Q: What chemical problem does this site pose for a binder?

A: The target is the serine/threonine-protein kinase RsbW from Rikenellaceae, and the binder is a nanobody. The site mixes an exposed strand, greasy and aromatic side chains, and charges of both signs. A binder has to cover the greasy parts, pair with the charges and still fit its loops closely against the strand. The complexes here are computer models, and the binding outcomes are predictions drawn from them, not measurements.

Q: These are the two chains, each numbered straight along its sequence rather than by an antibody scheme.

Target sequence: MKIYKFESDPIILNDIEEIVVHFIKENDIPKALRYKIIVSSLEAITNSIYHGNCCNVQKKVQFGLERRSDRVVVIVEDEGDGFDYAKLPDPTTPDNIENPDGRGVFLMMKLSDYIEFNKKGNRVQLYFNI
Starting nanobody: QVQLVESGGGSVQAGGSLRLSCAASGTTVSDLSVGWFRQAPGKEREGVAALYSGFNFTYYADSVKGRFTVSLDNAKNTVYLQMNSLKPEDTALYYCAATEKPRLGPASESLFDYWGQGTQVTVSA

Predicted complex (target, then binder):
Amino acid sequence: MKIYKFESDPIILNDIEEIVVHFIKENDIPKALRYKIIVSSLEAITNSIYHGNCCNVQKKVQFGLERRSDRVVVIVEDEGDGFDYAKLPDPTTPDNIENPDGRGVFLMMKLSDYIEFNKKGNRVQLYFNI
Amino acid sequence: QVQLVESGGGSVQAGGSLRLSCAASGTTVSDLSVGWFRQAPGKEREGVAALYSGFNFTYYADSVKGRFTVSLDNAKNTVYLQMNSLKPEDTALYYCAATEKPRLGPASESLFDYWGQGTQVTVSA
């Protein structure tokens, strides 16, 4: 797994597309997954910067990318206290689609085959079947 | 080890109703996320509904939304799929599937770790 560490500064979001495009090329990932991986990664990293680390530049965001035999795995982890994913807005209701926080979870869920949180709630894993 | 047993399949005329059961053993059903899948002859298996208990959230495929309902019975350690307004196109072998992991998604097969053997539902015109 290739891991990137960033300060929690929104400017790093400008680098994510290039990182993903390079990963896709190096690992022969189907181009059909490009949009799905870029958009869901941006939403996860945005949540970690703003909600997890609260834009504290001393707190890092880890962004991991890996091709497995039958899937791509993306990991985003922050240094926050974690959130209670049982209290996440329902990502499929119209109200949550219009809510910026709910929109990110909705996009991650819809664009991935599934997402998985750790118990603390400060790490999300995104899974994309190849 | 988690084990799942489906029941409640059978034959019904179009417009009828059936309730499928997924009895869990080896764990408490409230600790599981449970999905319902179906496979018609000659087609790929598709997810139709899922209850993500760790998220307090239920997913339905568009083809069944408004007609199918997933519910949980803690006392019987069982998840139900209530199927109303059944159509011939709902004819399939129905499976329940489960995971103990805190996963969320559109009921992809890869989300689930444990699978039942299936129960047949046949809807005649």

The nanobody's CDR2 supplies Phe55 and Phe57. Its CDR3 runs along target residues Asp113 to Phe117, with backbone hydrogen bonds from Leu104 to Ile115 and from Pro102 to Phe117. That is the first baseline. I wonder if you could help me understand the effect of Phe57Asp + Ser108His on how well it recognises the target. Phe57 lies against target Asp90, Pro91, Thr92 and Met109, and CDR3's Ser108 against Asp113.

A: Recognition is predicted to suffer badly, so the baseline stays. The model finds no trustworthy placement for either new residue. Asp57 would put a negative charge beside the target's Asp90 in place of a greasy ring, a likely problem, though the pair can't be separated.

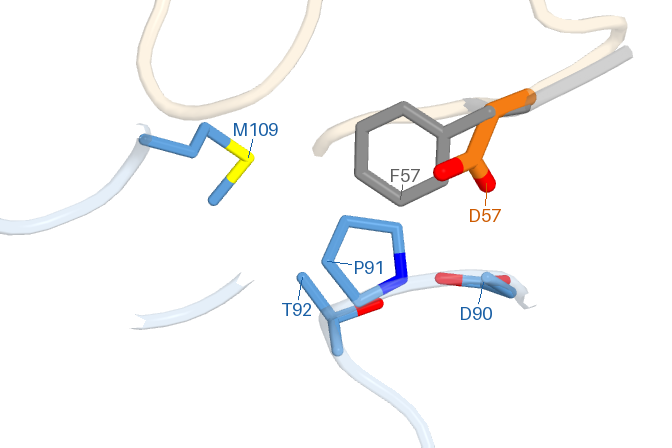
Phe57Asp laid onto the starting design's pose, with the old side chain gray, the new one orange, and target residues Asp90, Pro91, Thr92 and Met109 blue. Dashes in these pictures mark polar contacts in a single prediction; the description keeps to bonds found in a majority of the models.

Q: Rate Leu104Val + Ser108Asn: helps, hurts, or neutral? In CDR3, Leu104 nestles against target Met109 and Ile115 and bonds to Ile115 through its backbone. Ser108 rests on Asp113.

A: Hurts, by prediction, and the baseline is kept. Val104 retains all of Leu104's contacts, while Asn108 has only a glancing touch on Asp113 and Asn129. The weaker contact at 108 may matter, but the design doesn't isolate it.

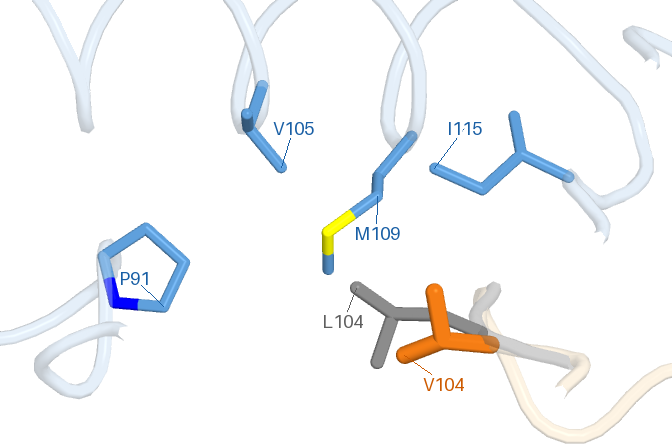
Leu104Val beside target residues Pro91, Val105, Met109 and Ile115.

Q: Give a verdict on Lys101Phe + Ser110Asn: tighter, looser, or same binding? Lys101 lies along target Glu116, and Ser110 hydrogen-bonds to Asn129. Both are in CDR3.

A: Much looser, the predictions say, and the baseline doesn't move. Neither new residue gets a reliable position in the model. Phe101 gives up a positive charge next to the acidic Glu116, a plausible cost, but the two edits came together.

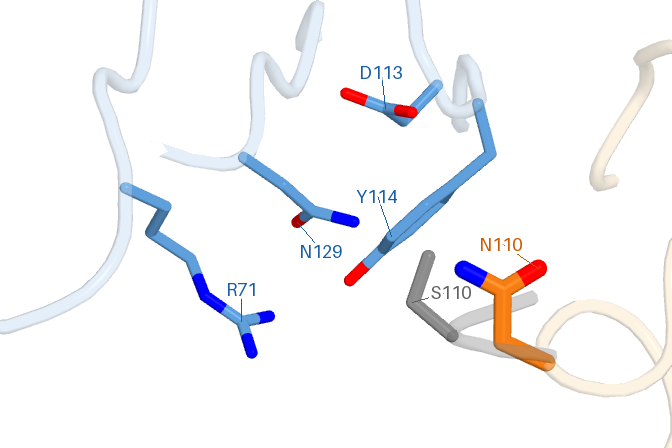
Ser110Asn beside target residues Arg71, Asp113, Tyr114 and Asn129.

Q: In a hypothetical where the baseline acquires Pro106Asn + Ser108Lys, which direction would binding move? CDR3's Pro106 lightly touches target Met109, Ser112 and Asp113, and Ser108 sits on Asp113.

A: Probably nowhere; the prediction is flat, and the baseline stands. Asn106 still makes only light contact, now with Met109, Lys110 and Asp113, and Lys108 stays on Asp113. Lysine's charge suits that aspartate, yet no net gain is predicted.

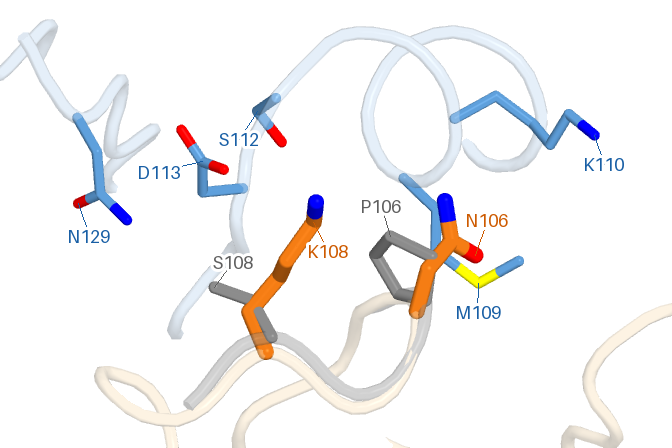
Pro106Asn and Ser108Lys near target residues Met109, Lys110, Ser112, Asp113 and Asn129.

Q: Consider Gly54Leu. Does it raise, lower, or preserve binding to the target? Gly54, in CDR2, only grazes target Tyr85 and Ala86.

A: Raises it, according to the predictions, so Leu54 joins the baseline. The leucine now lies against Tyr85. Glycine has no side chain to offer there, so the added greasy surface is a reasonable explanation.

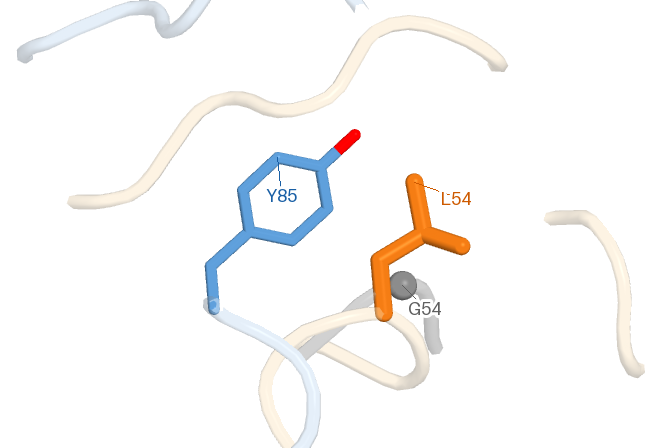
Gly54Leu beside target residue Tyr85.

Q: Does Pro102Leu + Pro106Lys leave binding unchanged? In CDR3, Pro102 covers target Tyr85 and bonds to Phe117 through its backbone. Pro106 makes light contact with Met109, Ser112 and Asp113.

A: No, binding is predicted to go up, and both edits are carried forward. Leu102 keeps the backbone bond and reaches Phe117 as well as Tyr85. Lys106 lightly touches Met109, Lys110 and Asp113. Extra greasy contact at 102 may help, but the gain belongs to the pair.

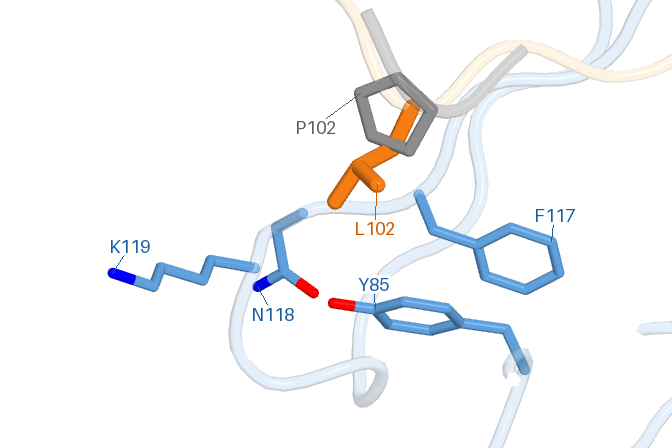
Pro102Leu beside target residues Tyr85, Phe117, Asn118 and Lys119.

Q: I'd like to understand what Leu102Tyr + Leu111Ile does to recognition. Leu102 covers target Tyr85 and Phe117 and has its backbone bond to Phe117. Leu111, also in CDR3, lies on Tyr114.

A: Recognition is expected to suffer, and the baseline remains. Tyr102 keeps the backbone bond and Tyr85 but trades Phe117's side of the contact for Lys119. Ile111 still meets Tyr114. The lost greasy contact with Phe117 could contribute, though the edits aren't separated.

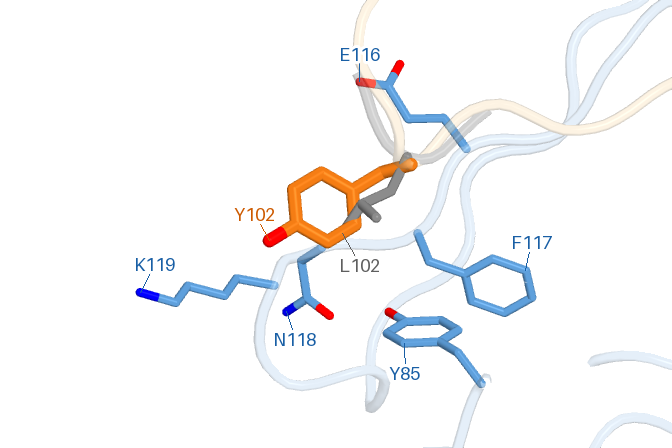
Leu102Tyr beside target residues Tyr85, Glu116, Phe117, Asn118 and Lys119.

Q: Rate Arg103Ala: helps, hurts, or neutral? Arg103, in CDR3, lies against target Tyr114 and Glu116 and forms a salt bridge with Glu116.

A: Hurts, and severely, in the predictions; the baseline keeps its arginine. Ala103 still touches Glu116 but loses the salt bridge and Tyr114. Since this is a single edit, losing the charge and reach of arginine is the likely cause.

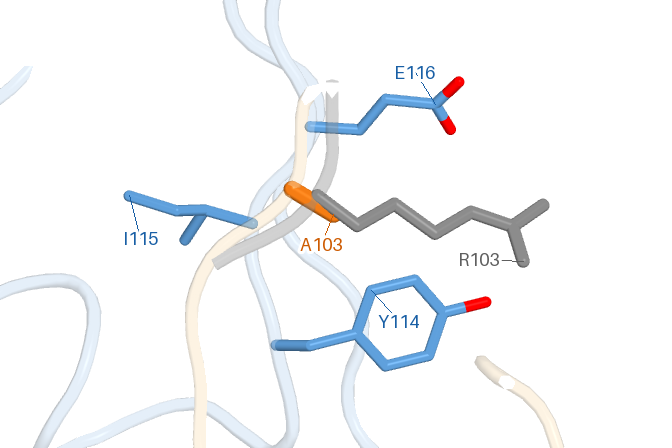
Arg103Ala beside target residues Tyr114, Ile115 and Glu116.

Q: Give a verdict on Phe55Met + Gly105Tyr: tighter, looser, or same binding? CDR2's Phe55 fits against target Tyr85, Leu88 and Phe117. CDR3's Gly105 lightly touches Met109, Asp113 and Tyr114.

A: Far looser, as predicted, and the baseline is unchanged. The model can't settle either new side chain. Losing an aromatic ring at 55 and adding bulk at 105 are both suspects, and this design can't choose between them.

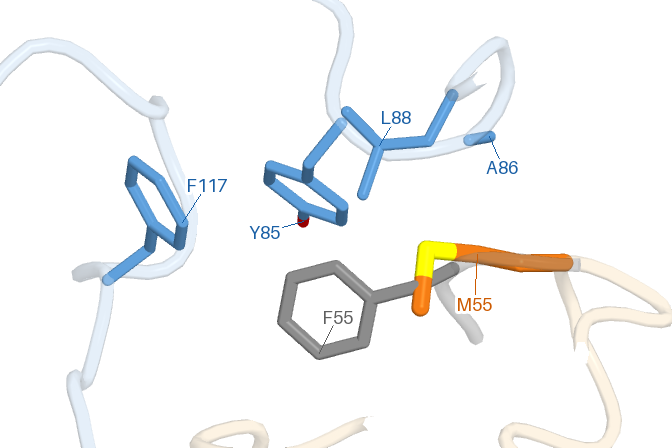
Phe55Met laid onto the baseline's pose, with target residues Tyr85, Ala86, Leu88 and Phe117.

Q: Suppose the baseline acquires Leu102Ala + Leu104Ile. Which way would binding move? Leu102 covers target Tyr85 and Phe117, Leu104 covers Met109 and Ile115, and each has a backbone bond to the strand.

A: Nowhere much; the prediction is level, and the baseline stays as it was. Both replacements keep the same contacts and backbone bonds. The site seems to accept greasy side chains of different sizes here.

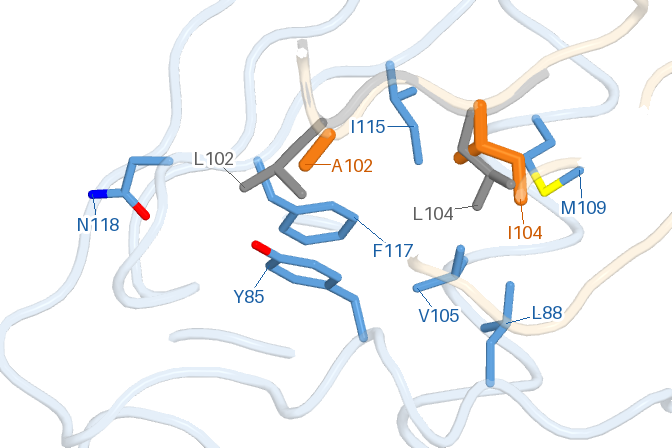
Leu102Ala and Leu104Ile near target residues Tyr85, Leu88, Val105, Met109, Ile115, Phe117 and Asn118.

Q: Consider Ser108Trp. Does it raise, lower, or preserve binding to the target? In the current baseline, Ser108 has slight contact with target Asp113 and Asn129.

A: Lowers it, by prediction, so Ser108 is retained. Trp108 finds no lasting contact with the target, and Phe57 loses Met109. Lys106 does gain hydrogen bonds to Lys110 and Asp113, but not enough to compensate. The large ring probably doesn't fit this spot.

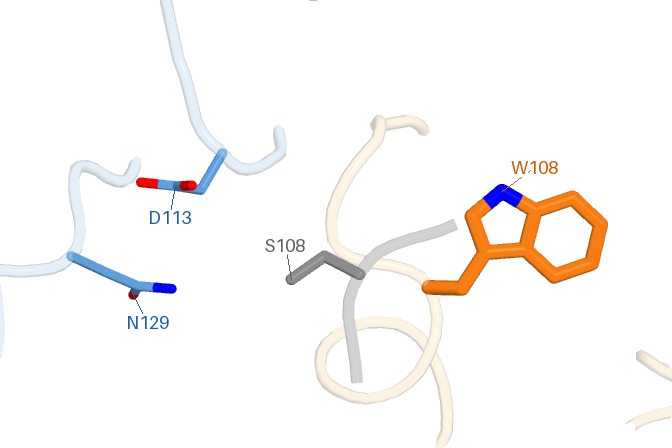
Ser108Trp near target residues Asp113 and Asn129.

Q: Does Phe55Ser + Lys106Asn leave binding unchanged? Phe55 fits against target Tyr85, Leu88 and Phe117, and Lys106 lightly touches Met109, Lys110 and Asp113.

A: No, binding is predicted to drop sharply, and the baseline holds. Ser55 keeps only Leu88, while Asn106 has the same light contacts as the lysine. The contacts point to the lost aromatic surface at 55, but the edits were tested jointly.

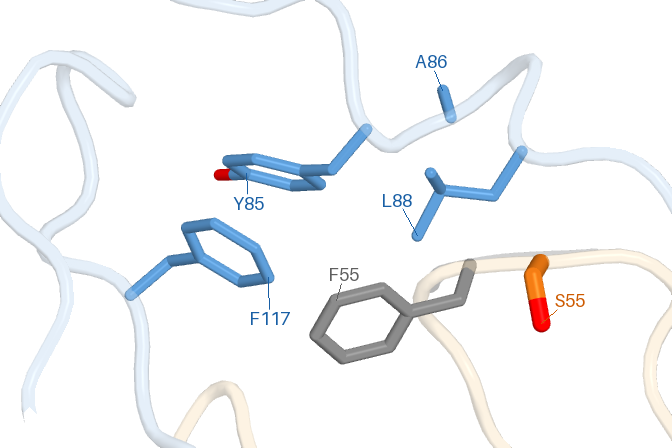
Phe55Ser beside target residues Tyr85, Ala86, Leu88 and Phe117.

Q: How does Gly105Gln affect recognition of the target? Gly105 sits in CDR3 with light contact to target Met109, Asp113 and Tyr114.

A: Recognition is predicted to suffer greatly, and the glycine stays in the baseline. The model offers no dependable placement for Gln105. With no other edit involved, the likeliest reason is that there is little room for a side chain here.

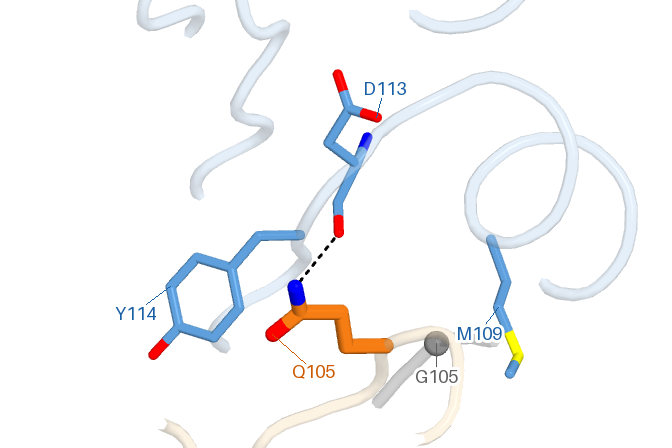
Gly105Gln beside target residues Met109, Asp113 and Tyr114.

Q: Rate Leu104Val + Leu111Ala: helps, hurts, or neutral? Leu104 covers target Met109 and Ile115 with a backbone bond to Ile115, and Leu111 lies on Tyr114.

A: Helps, the predictions say, and both edits enter the baseline. Val104 keeps its contacts and adds Leu88, and Ala111 still meets Tyr114. Nearby, Lys106 gains a backbone bond to Asp113, and Ser110 one to Tyr114. Smaller side chains may let the loop sit closer, but credit stays with the pair.

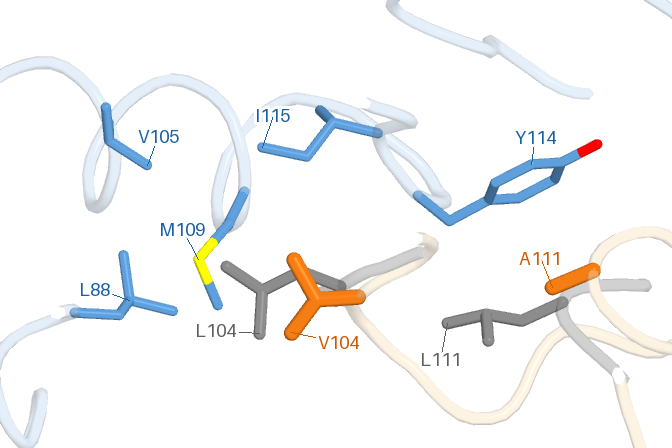
Leu104Val and Leu111Ala near target residues Leu88, Val105, Met109, Tyr114 and Ile115.

Q: Give a verdict on Phe57Leu + Ser110Asn: tighter, looser, or same binding? Phe57 now lies against target Pro91 and Met109. Ser110 hydrogen-bonds to Tyr114 and Asn129.

A: Tighter, by prediction, and both edits join the baseline. Leu57 shifts to Asp90. Asn110 hydrogen-bonds to Asp70, Arg71, Tyr114 and Asn129, which suits its polar side chain. That network is the likelier source of the gain, though the pair isn't split.

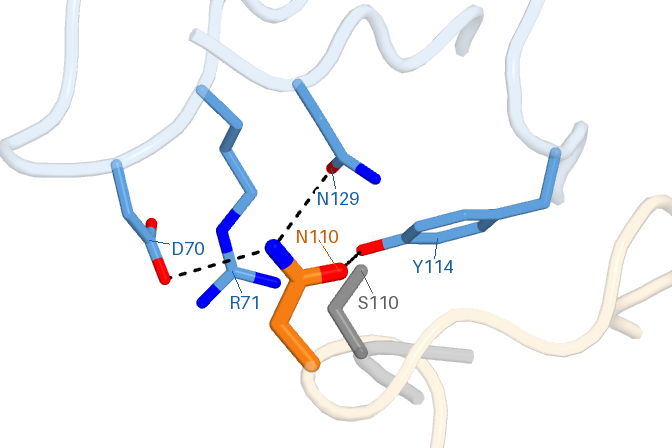
Ser110Asn beside target residues Asp70, Arg71, Tyr114 and Asn129.

Q: If the baseline acquires Leu54Ser, which direction would binding move? In this baseline Leu54 has only faint contact with target Ala86.

A: Probably none; binding is predicted to stay about level, and Leu54 remains. Ser54 has the same faint contact. With so little touching the target, the side chain's identity seems to matter little here.

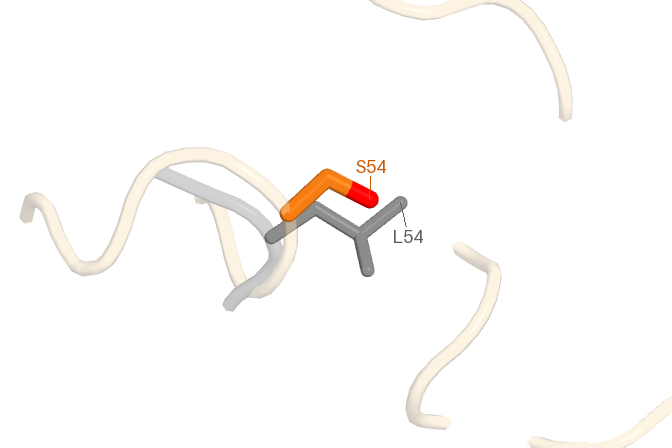
Leu54Ser, with no target residue close enough to be drawn.

Q: Consider Arg103Val. Does it raise, lower, or preserve binding to the target? Arg103 has its salt bridge to target Glu116 and lies against Tyr114, with the like-charged Arg71 nearby.

A: Lowers it drastically in the predictions, so the arginine stays. Val103 touches only Glu116, and Asn110 loses its hydrogen bonds to Asn129 and the one from its backbone to Arg71. A greasy side chain can't replace the charge pairing with Glu116.

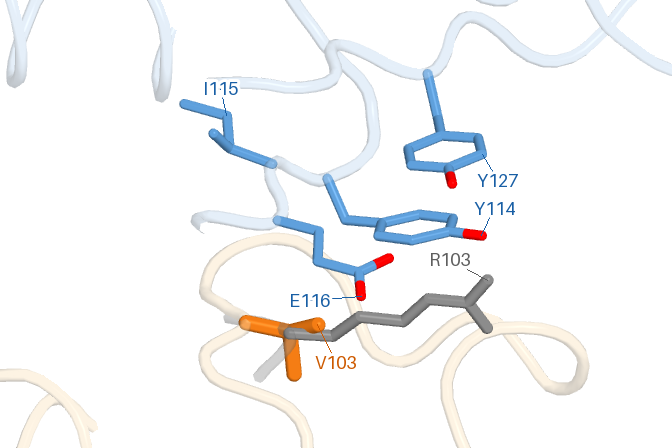
Arg103Val beside target residues Tyr114, Ile115, Glu116 and Tyr127.

Q: Does Lys106Asn leave binding unchanged? Lys106 lies against target Asp113 and has a backbone bond to it.

A: No, binding is predicted to go down, and the baseline keeps its lysine. Asn106 retains the backbone bond but not the side-chain contact, and Asn110 loses its bond to Asp70. Losing a positive charge beside Asp113 is a likely reason.

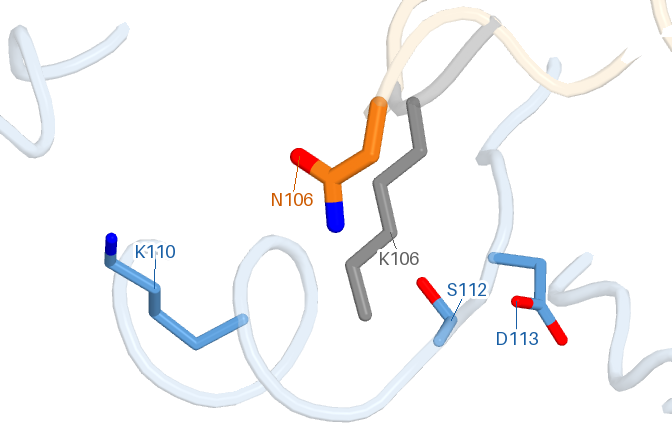
Lys106Asn beside target residues Lys110, Ser112 and Asp113.

Q: Which design is best overall, and what does it carry?

A: It is the baseline that came out of Phe57Leu + Ser110Asn. Relative to the start it has Gly54Leu, Phe57Leu, Pro102Leu, Leu104Val, Pro106Lys, Ser110Asn and Leu111Ala. It is predicted to bind far better than the starting design, though whether it binds in reality is unknown.

Best design: QVQLVESGGGSVQAGGSLRLSCAASGTTVSDLSVGWFRQAPGKEREGVAALYSLFNLTYYADSVKGRFTVSLDNAKNTVYLQMNSLKPEDTALYYCAATEKLRVGKASENAFDYWGQGTQVTVSA

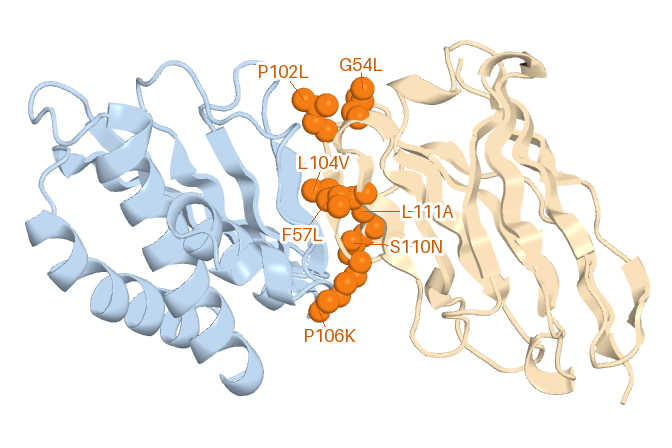
The whole complex, target pale blue and binder pale orange, with the side chains that differ from the start as orange spheres.

Q: What does this target want from a binder?

A: The predictions favor Arg103 most clearly: both replacements, each tested alone, cost a great deal, so Glu116 wants a positive partner with reach. Gly105 should stay bare, since glutamine alone is predicted to be very damaging. Phe55 looks like the aromatic anchor against Tyr85, Leu88 and Phe117, although both of its replacements came with a second edit.

At 106, lysine is favored over asparagine in the final setting, beside Asp113. At 108, a small residue is the safer choice: tryptophan alone hurts, and lysine was neutral in a pair. At 110, asparagine appears in both a large predicted loss, alongside Lys101Phe, and a gain, alongside Phe57Leu, so its value may depend on its surroundings. Keeping Lys101 near Glu116 is sensible but not proven separately.

Positions 102 and 104 want modest greasy side chains and intact backbone bonds to the strand; leucine and alanine at 102 look interchangeable, while tyrosine appeared only in a losing pair. Alanine at 111 and leucine at 57 belong to winning pairs without individual proof. Position 54 helped when leucine first arrived, yet serine later did as well. What to avoid is bulk at 105 or 108, and giving up the positive charge at 103 or 106; a negative charge near Asp90 is also suspect.